Our target is an RNA-binding S4 domain-containing protein from Verrucomicrobiota, or possibly one domain of it. The site is a patch of strands flanked by helices and loops, and the binder is a 122-residue nanobody.

Here is the target: MSDSTRADKWLWATRFFKTRGIAADICMTGKLTRNGHPLKPASPVQPGDLLEIPFVEGPGLRRVAVKAVIEKRVGAPEAQACYEDLTEPTVYEELKQWQIARQEAAGGRPTKKDRRQIDRIHGFWD

And here is the starting nanobody: QVQLVESGGALVQPGGSLRLSCAASGFTFSDSQMRWYRQAPGKEREWVATISSVASYTAYEDSVKGRFTISRDDARNTVYLQMNSLKPEDTAVYYCAKVNIGGGPGYRPASWGQGTQVTVSS

Predicted complex (target, then binder):
């Protein structure tokens, strides 16, 4: 079993981001950290690491402890077994309120395709 | 089958202290993240504190930081909430909750206890 893998690969494999490209882009922002230090896409991730993971869009950081290294994208139950989510529940609540406020500001117009459908704004899994 | 039983709630004066306990059974306690929530009259249940499955990480809602301490005893399958410097706004039913490891975005506790009443009144 691998002792570590690339950050972009792990983040994609565990379904934090839809593609490795998005994961790499988020790493390059400098906001994604391992044990308090910014990661690059190729930075190693291993069990015991504490990661702070921004959303693609919206406020807040997820905080997770890595439990297992995987290198292939798996279904949600298997992905979730690879980490412990330590994120304060209020982070998810604030993101939800942010998303609602953004939708309300857009006015719900049926003629506009919501930028949400471009998938660059998808920060949540589901 | 999962059981969570809170105890230790009481009526106390402002500035007082209480220690809440939550006895757990029916699951592998050492693999579970545990949390405390509270619900004041007429309000929604709100998160108070979290302790990780390995007890190395804790987190607190802003209004209780520095006053409340969450801890766990895996040998006794028990989670605790030490509450110091209590204020009237801490008055609530306090609930212990089990959280599945790796819960997805916006995840909610999988199981709840029946709660224990804490009343802080001058």
């Amino acid at each position: 079993m691998s002792d570590s893998t690339r950050a972009d690969k792990w983040l994609w494999a565990t379904r934090f981001f839809k593609t490795r490209g998005i994961a790499a882009d988020i790493c390059m922002t400098g906001k994604l950290t391992r044990n308090g230090h910014p990661l690059k896409p190729a930075s190693p991730v291993q069990p015991g690491d504490l990661l702070e993971i921004p959303f693609v869009e919206g406020p807040g950081l997820r905080r997770v402890a890595v439990k297992a290294v995987i290198e292939k994208r798996v279904g949600a139950p298997e992905a979730q077994a690879c980490y412990e989510d330590l994120t304060e529940p209020t982070v998810y609540e604030e993101l939800k309120q942010w998303q609602i406020a953004r939708q309300e500001a857009a006015g719900g117009r049926p003629t506009k395709k919501d930028r949400r459908q471009i998938d660059r704004i998808h920060g949540f899994w589901d | 089958q999962v059981q969570l039983v809170e105890s230790g709630g009481a009526l106390v004066q402002p500035g007082g202290s209480l220690r809440l306990s939550c006895a757990a059974s029916g699951f592998t306690f050492s693999d579970s993240q545990m949390r405390w929530y509270r619900q004041a009259p007429g309000k929604e249940r709100e998160w108070v504190a979290t302790i990780s499955s390995v007890a190395s990480y804790t987190a607190y809602e802003d209004s209780v930081k520095g006053r409340f301490t969450i801890s766990r005893d895996d040998a006794r399958n028990t989670v605790y909430l030490q509450m110091n410097s209590l204020k009237p706004e801490d008055t609530a039913v306090y609930y212990c909750a089990k959280v599945n490891i790796g819960g997805g975005p916006g995840y909610r506790p999988a199981s709840w206890g029946q709660g224990t009443q804490v009343t802080v009144s001058s």

Numbering runs sequentially along each chain, without an antibody scheme. At the start, the binder's Gln33 and Ser53 hydrogen-bond to target Glu84, its Tyr57 meets target Arg63 and Leu86, and its CDR3 loop reaches target Tyr92.

All the structures and binding changes here are computed predictions, not observations. We compare each variant with the best design so far, the reference.

## Variant 1: CDR2 and CDR3

For Ser52Thr + Ile101Glu + Gly102Gln + Arg108Tyr, the predicted binding outlook is strongly positive. Thr52 packs against target Glu84 and Leu86, which serine only grazes. Glu101 trades packing on target Glu84 for a salt bridge to Lys67, though it stays near Glu84's like charge. Binder positions 102 and 108 make little or no contact, before or after.

The pose shifts, and the binder's Tyr57 leaves target Arg63 for the backbone of Gly48. We cannot credit any single mutation, and all four enter the new reference.

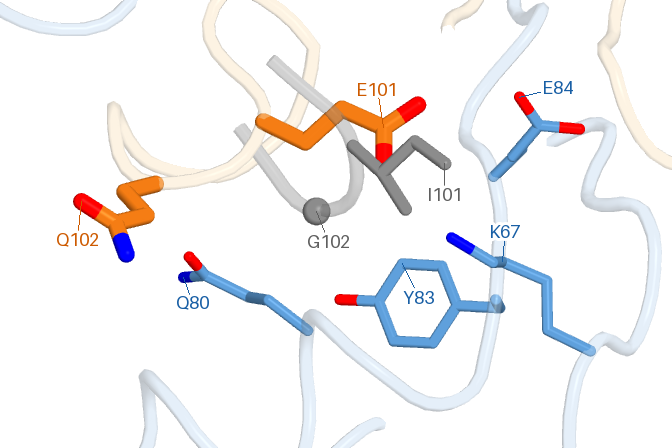
Ile101Glu + Gly102Gln, with the old binder laid onto the new pose, old side chains gray, new ones orange, and target Lys67, Gln80 and Glu84 blue. Here and below, any dashes link polar atoms that lie close in one sampled model; the text goes by what most predictions agree on, which may be fewer bonds.

## Variant 2: Positions 50, 55, 57 and 107

As for Thr50Val + Ala55Leu + Tyr57Pro + Tyr107Asn, the binder ends up with far worse predicted binding. In the reference, Thr50 rests on target Leu86, Tyr57 on target Leu50 and Ala65, and Tyr107 on target Pro89, Tyr92 and His122. The variant cannot be placed reliably. Losing both aromatic rings is a plausible cause, though nothing is isolated here.

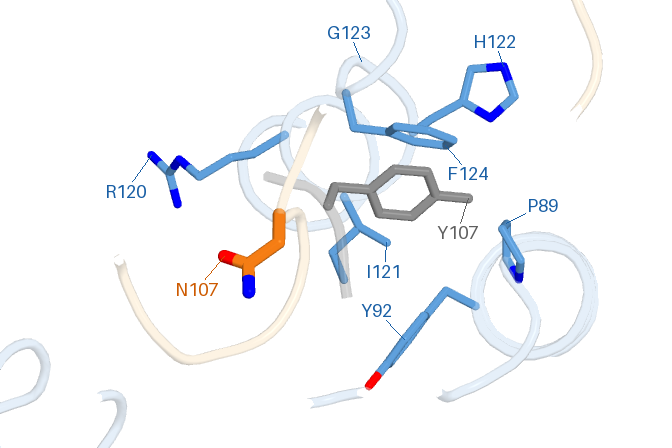
Tyr107Asn, laid onto the reference pose, near target Pro89, Tyr92 and His122.

## Variant 3: Position 106

With Gly106Phe, the binder is now expected to bind much less readily. Glycine only brushes the target, whereas the ring packs against its Thr87, Pro89 and Tyr92. Meanwhile, binder Thr50 loses target Leu86, and binder Tyr107 loses target Tyr92. Perhaps the loop needs glycine's flexibility; the contacts alone don't settle it.

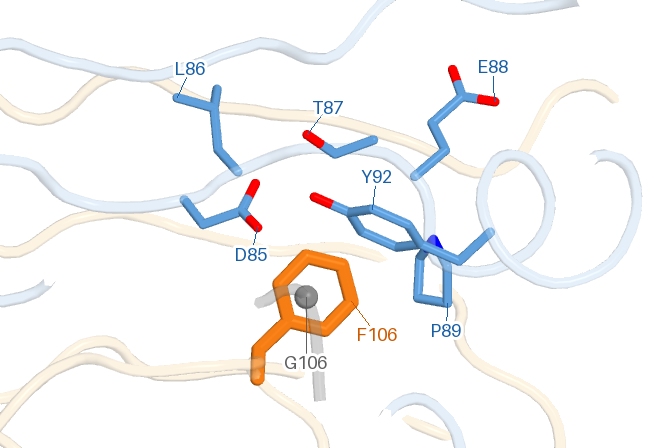
Gly106Phe beside target Thr87, Pro89 and Tyr92.

## Variant 4: Adjacent tyrosines

The computed outlook for Tyr107Gly + Tyr108Asp is strongly negative, and no dependable pose emerges. Glycine removes the ring lying against target Pro89, Tyr92 and His122. Binder Tyr108 has no stable contact to lose, but aspartate adds negative charge near an already acidic site. Either could contribute.

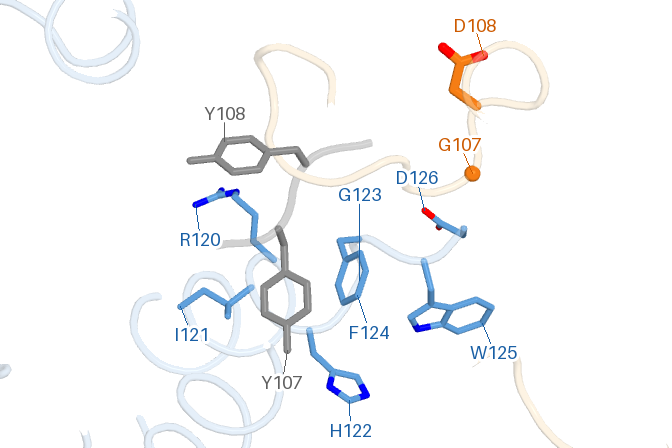
Tyr107Gly + Tyr108Asp, laid onto the reference pose, with target Arg120 through Asp126.

## Variant 5: Position 59

With Ala59Ile, modelled binding ends up about where it was. Isoleucine packs against target Arg63, Leu86 and Glu88, a surface alanine hardly reaches, and binder Gln33 regains its hydrogen bond to target Glu84. But the binder's Thr50 and Tyr107 lose their packing on target Leu86 and Tyr92, respectively. Gains and losses may cancel, and we keep the reference.

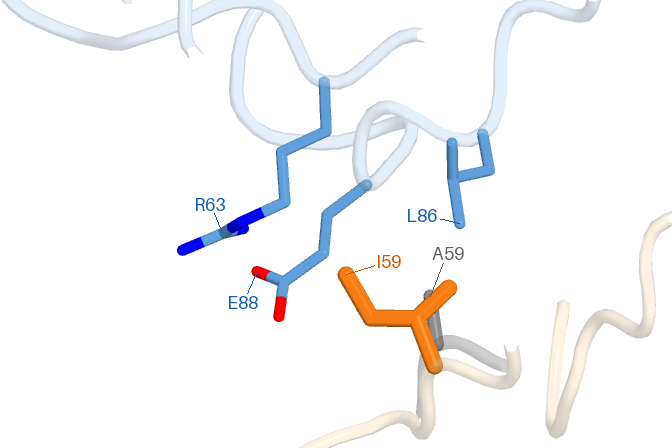
Ala59Ile beside target Arg63, Leu86 and Glu88.

## Variant 6: Position 54

Bring in Val54Thr, and the nanobody is predicted to bind far less readily. Valine sits against target Ala65 and Lys67, while its backbone hydrogen-bonds to Glu84. Threonine is nearly the same shape, yet gives no trustworthy pose. Swapping a methyl for a hydroxyl probably costs water contacts that this spot cannot repay.

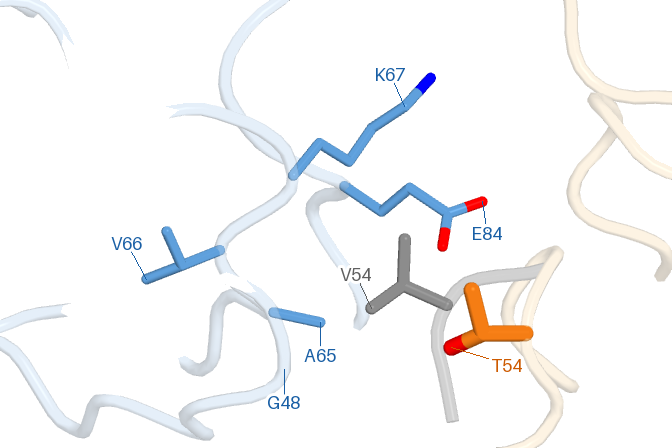
Val54Thr, laid onto the reference pose, near target Ala65, Lys67 and Glu84.

## Variant 7: Position 52

Thr52Lys has a much poorer predicted binding outlook. Threonine tucks against target Glu84 and Leu86. You might expect lysine to pair with that glutamate, but the complex has no convincing arrangement, suggesting too little room for a long, charged chain.

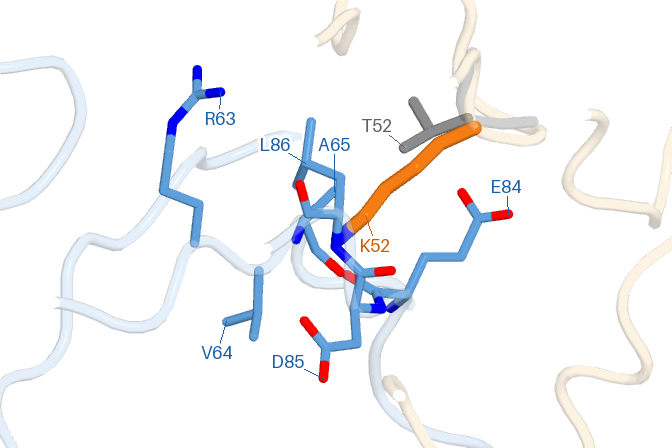
Thr52Lys, laid onto the reference pose, near target Glu84 and Leu86.

## Variant 8: Positions 52 and 107

As for Thr52Ser + Tyr107Ser, computed binding ends up far worse. Ser52 only skims target Glu84 and Leu86, and Ser107 keeps none of the tyrosine's contacts. The pose shifts, with binder Tyr57 returning to target Arg63, as at the start. That hints that Thr52's methyl helps set the pose, but the mutations are not separated.

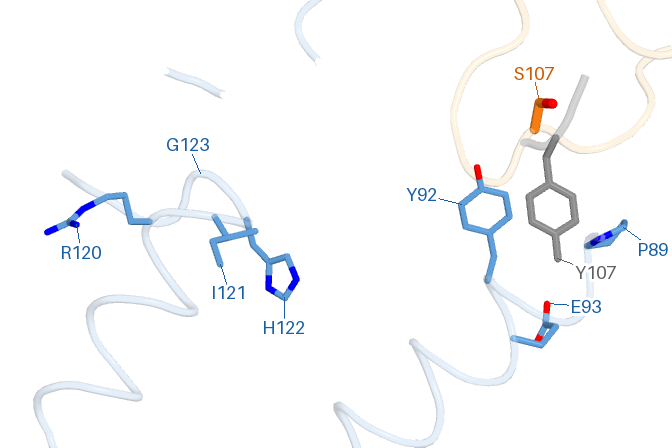
Tyr107Ser with target Pro89, Tyr92 and His122.

## Variant 9: Position 57

Carrying Tyr57Arg, the binder is expected to engage much less readily. Tyrosine covers target Leu50 and Ala65 and hydrogen-bonds to the Gly48 backbone; with arginine, the placement is uncertain. A flexible cation likely suits this nonpolar patch poorly, especially near target Arg63.

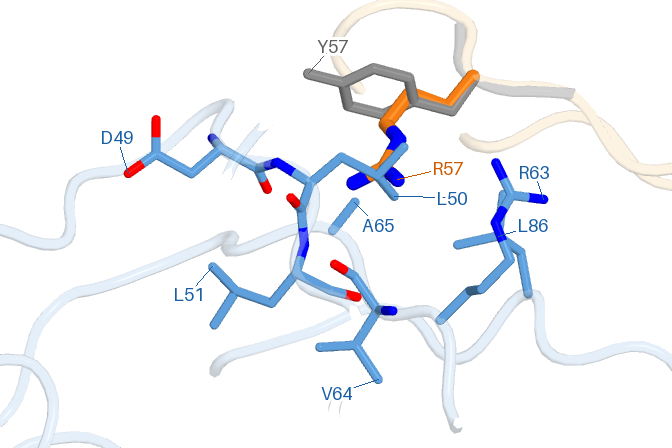
Tyr57Arg, laid onto the reference pose, near target Leu50, Arg63 and Ala65.

## Variant 10: Across the three CDRs

For Arg35Trp + Val54Leu + Gln102His + Pro105Tyr, the modelled outlook is sharply negative. Of these binder residues, only Val54 is firmly packed in the reference, against target Ala65 and Lys67. Added bulk may crowd the interface, but without a reliable pose we cannot say where.

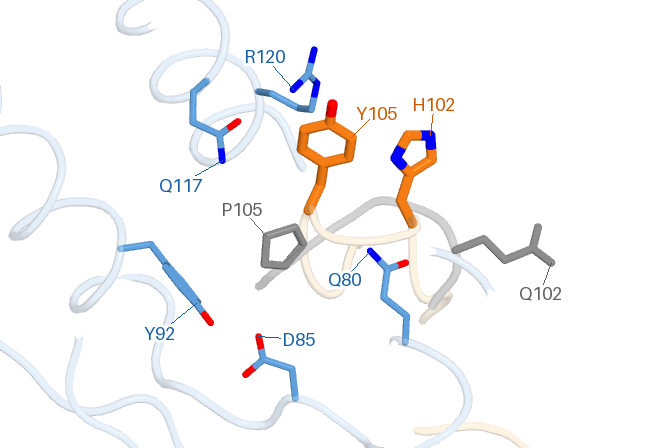
Gln102His + Pro105Tyr, laid onto the reference pose, near target Gln80, Tyr92 and Arg120.

## Variant 11: Position 105

With Pro105Tyr alone, predicted binding again ends up far worse. Proline lightly touches target Gln80 and Ile121; tyrosine merely grazes Arg120. The pose moves, and binder Tyr107 comes off target Tyr92. We may be giving up proline's hold on the loop's shape for a ring with nowhere to settle.

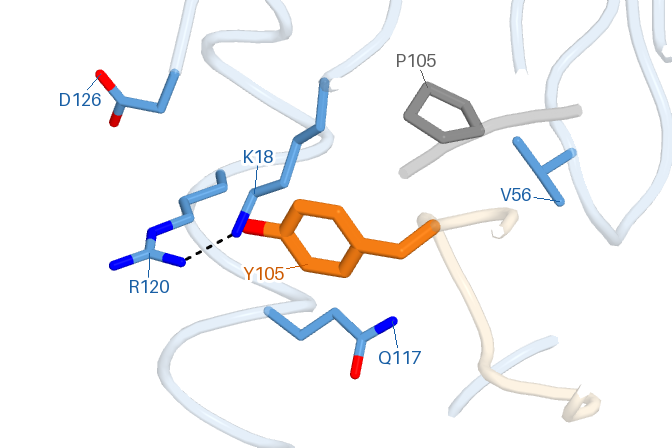
Pro105Tyr, with the old binder laid onto the new pose, near target Gln117 and Arg120.

## Variant 12: Position 101

Make Glu101Ile, and the binder is now predicted to bind more readily. The salt bridge to target Lys67 goes, but so does the like charge beside Glu84, and isoleucine packs on target Ala81 in a shifted pose. Nonpolar contact without repulsion seems the better bargain.

Binder Tyr107 loses target Tyr92 here too, so that loss alone is unlikely to explain the earlier setbacks. This variant becomes the reference.

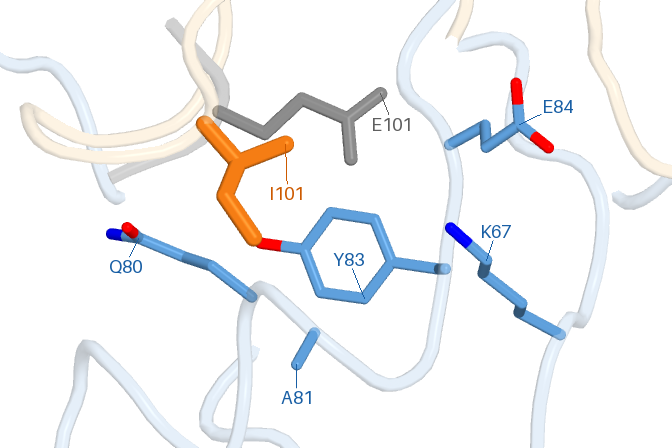
Glu101Ile with target Lys67, Ala81 and Glu84.

## Variant 13: Position 33

The predicted outlook for Gln33Arg is strongly negative. Glutamine hydrogen-bonds to the backbone of target Asp85, while arginine yields no settled pose. Despite the acidic neighbors, length and hydrogen-bond geometry probably matter more here than opposite charge.

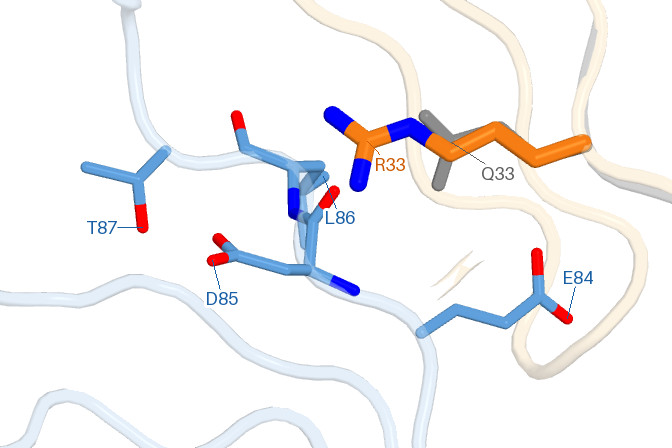
Gln33Arg, laid onto the reference pose, beside target Glu84 through Thr87.

## Variant 14: Positions 53 and 57

As for Ser53His + Tyr57His, modelled binding ends up much weaker, with no assured placement. Ser53 holds target Glu84 through both backbone and side chain, an arrangement a ring could disrupt. His57 would offer less reach and nonpolar surface toward target Gly48 and Leu50. Either mutation may be responsible.

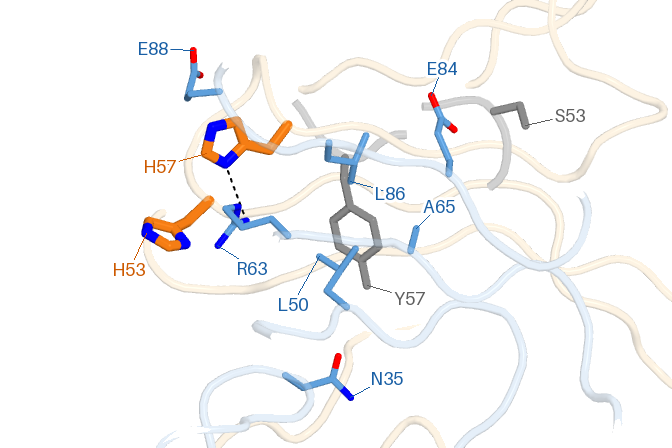
Ser53His + Tyr57His with target Leu50, Ala65 and Glu84.

## Variant 15: Positions 56 and 102

With Ser56Gly + Gln102Gly, the binder is expected to bind more readily. Position 56 makes no lasting contact either way. Gly102 forms a backbone hydrogen bond to target Gln80, which the glutamine only brushes. As the pose shifts, the binder's Tyr57, Ile101 and Pro105 gain packing on target Gly48, Gln80 and Trp125, respectively. Glycine may let the loops settle closer, and both mutations carry forward.

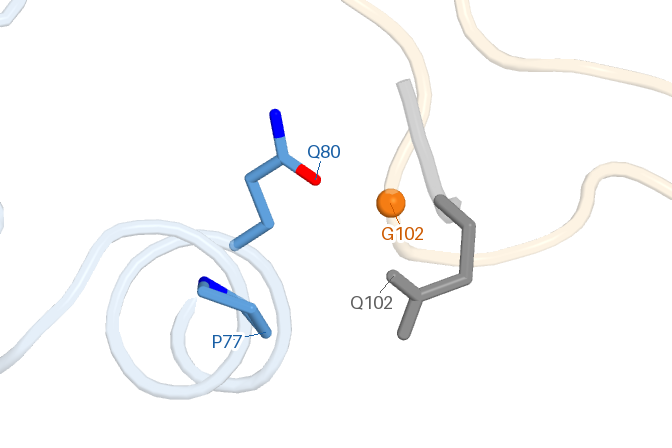
Gln102Gly beside target Pro77 and Gln80.

## Variant 16: Positions 52 and 104

For Thr52Asn + Gly104Asp, the computed binding outlook is far worse, and the pose is unresolved. Asparagine replaces the compact, branched side chain against target Glu84 and Leu86. Aspartate adds bulk and charge where glycine skims target Gln80. Either could disturb the fit, and the reference stands.

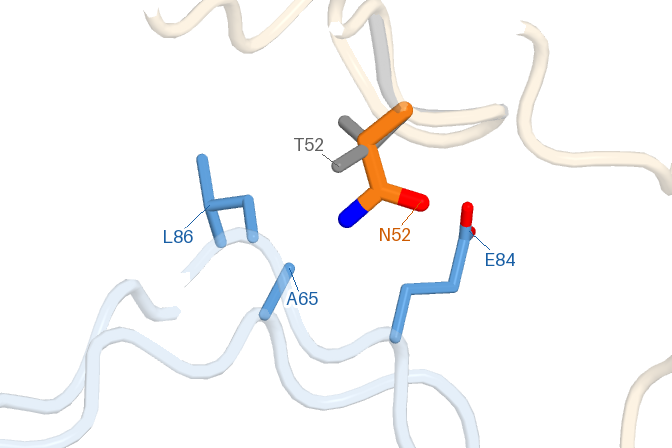
Thr52Asn, laid onto the reference pose, near target Ala65, Glu84 and Leu86.

## What the predictions favor

The best design is variant 15, with far better predicted binding than the start. Since positions 101 and 102 return to their starting residues, its net mutations are Ser52Thr + Ser56Gly + Arg108Tyr.

Here is its sequence: QVQLVESGGALVQPGGSLRLSCAASGFTFSDSQMRWYRQAPGKEREWVATITSVAGYTAYEDSVKGRFTISRDDARNTVYLQMNSLKPEDTAVYYCAKVNIGGGPGYYPASWGQGTQVTVSS

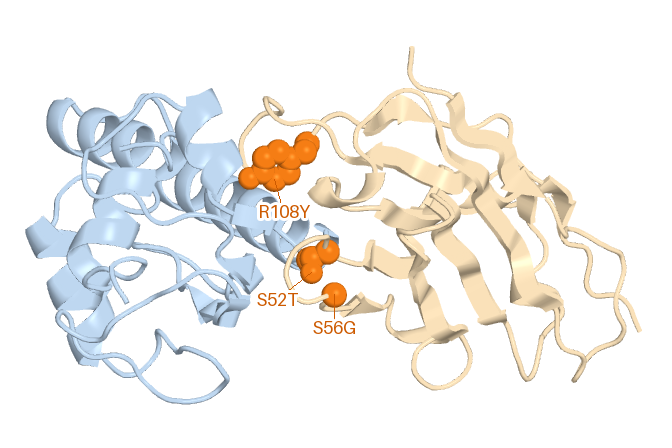
The final complex, with the target pale blue, the binder pale orange and side chains that differ from the start as orange spheres.

So what does this target want? The predictions favor a close fit along its Glu84, Asp85 and Leu86. On the binder, that means hydrogen bonds from Gln33, Arg35 and Ser53, and compact threonines packing at 50 and 52. Beside them, they favor nonpolar Val54 against target Ala65, and a tyrosine at 57 that covers target Leu50 and bonds to the Gly48 backbone. The framework's Trp47 and Lys65 meet target Glu88, though neither is varied here.

In CDR3, they favor nonpolar Ile101 against target Pro77, Gln80 and Ala81, glycines at 102 and 106, and Pro105 against target Phe124 and Trp125. Binder Tyr108 ends up packed on target Gln80 and Asp85. Tyr107 looks worth keeping, but it is never mutated alone and is not among the final contacts.

The predictions argue against long cations at binder positions 33, 52 and 57, added polarity at 54, glutamate at 101, and aromatic rings at 105 or 106. Even on this acidic site, they favor a snug fit over added charge.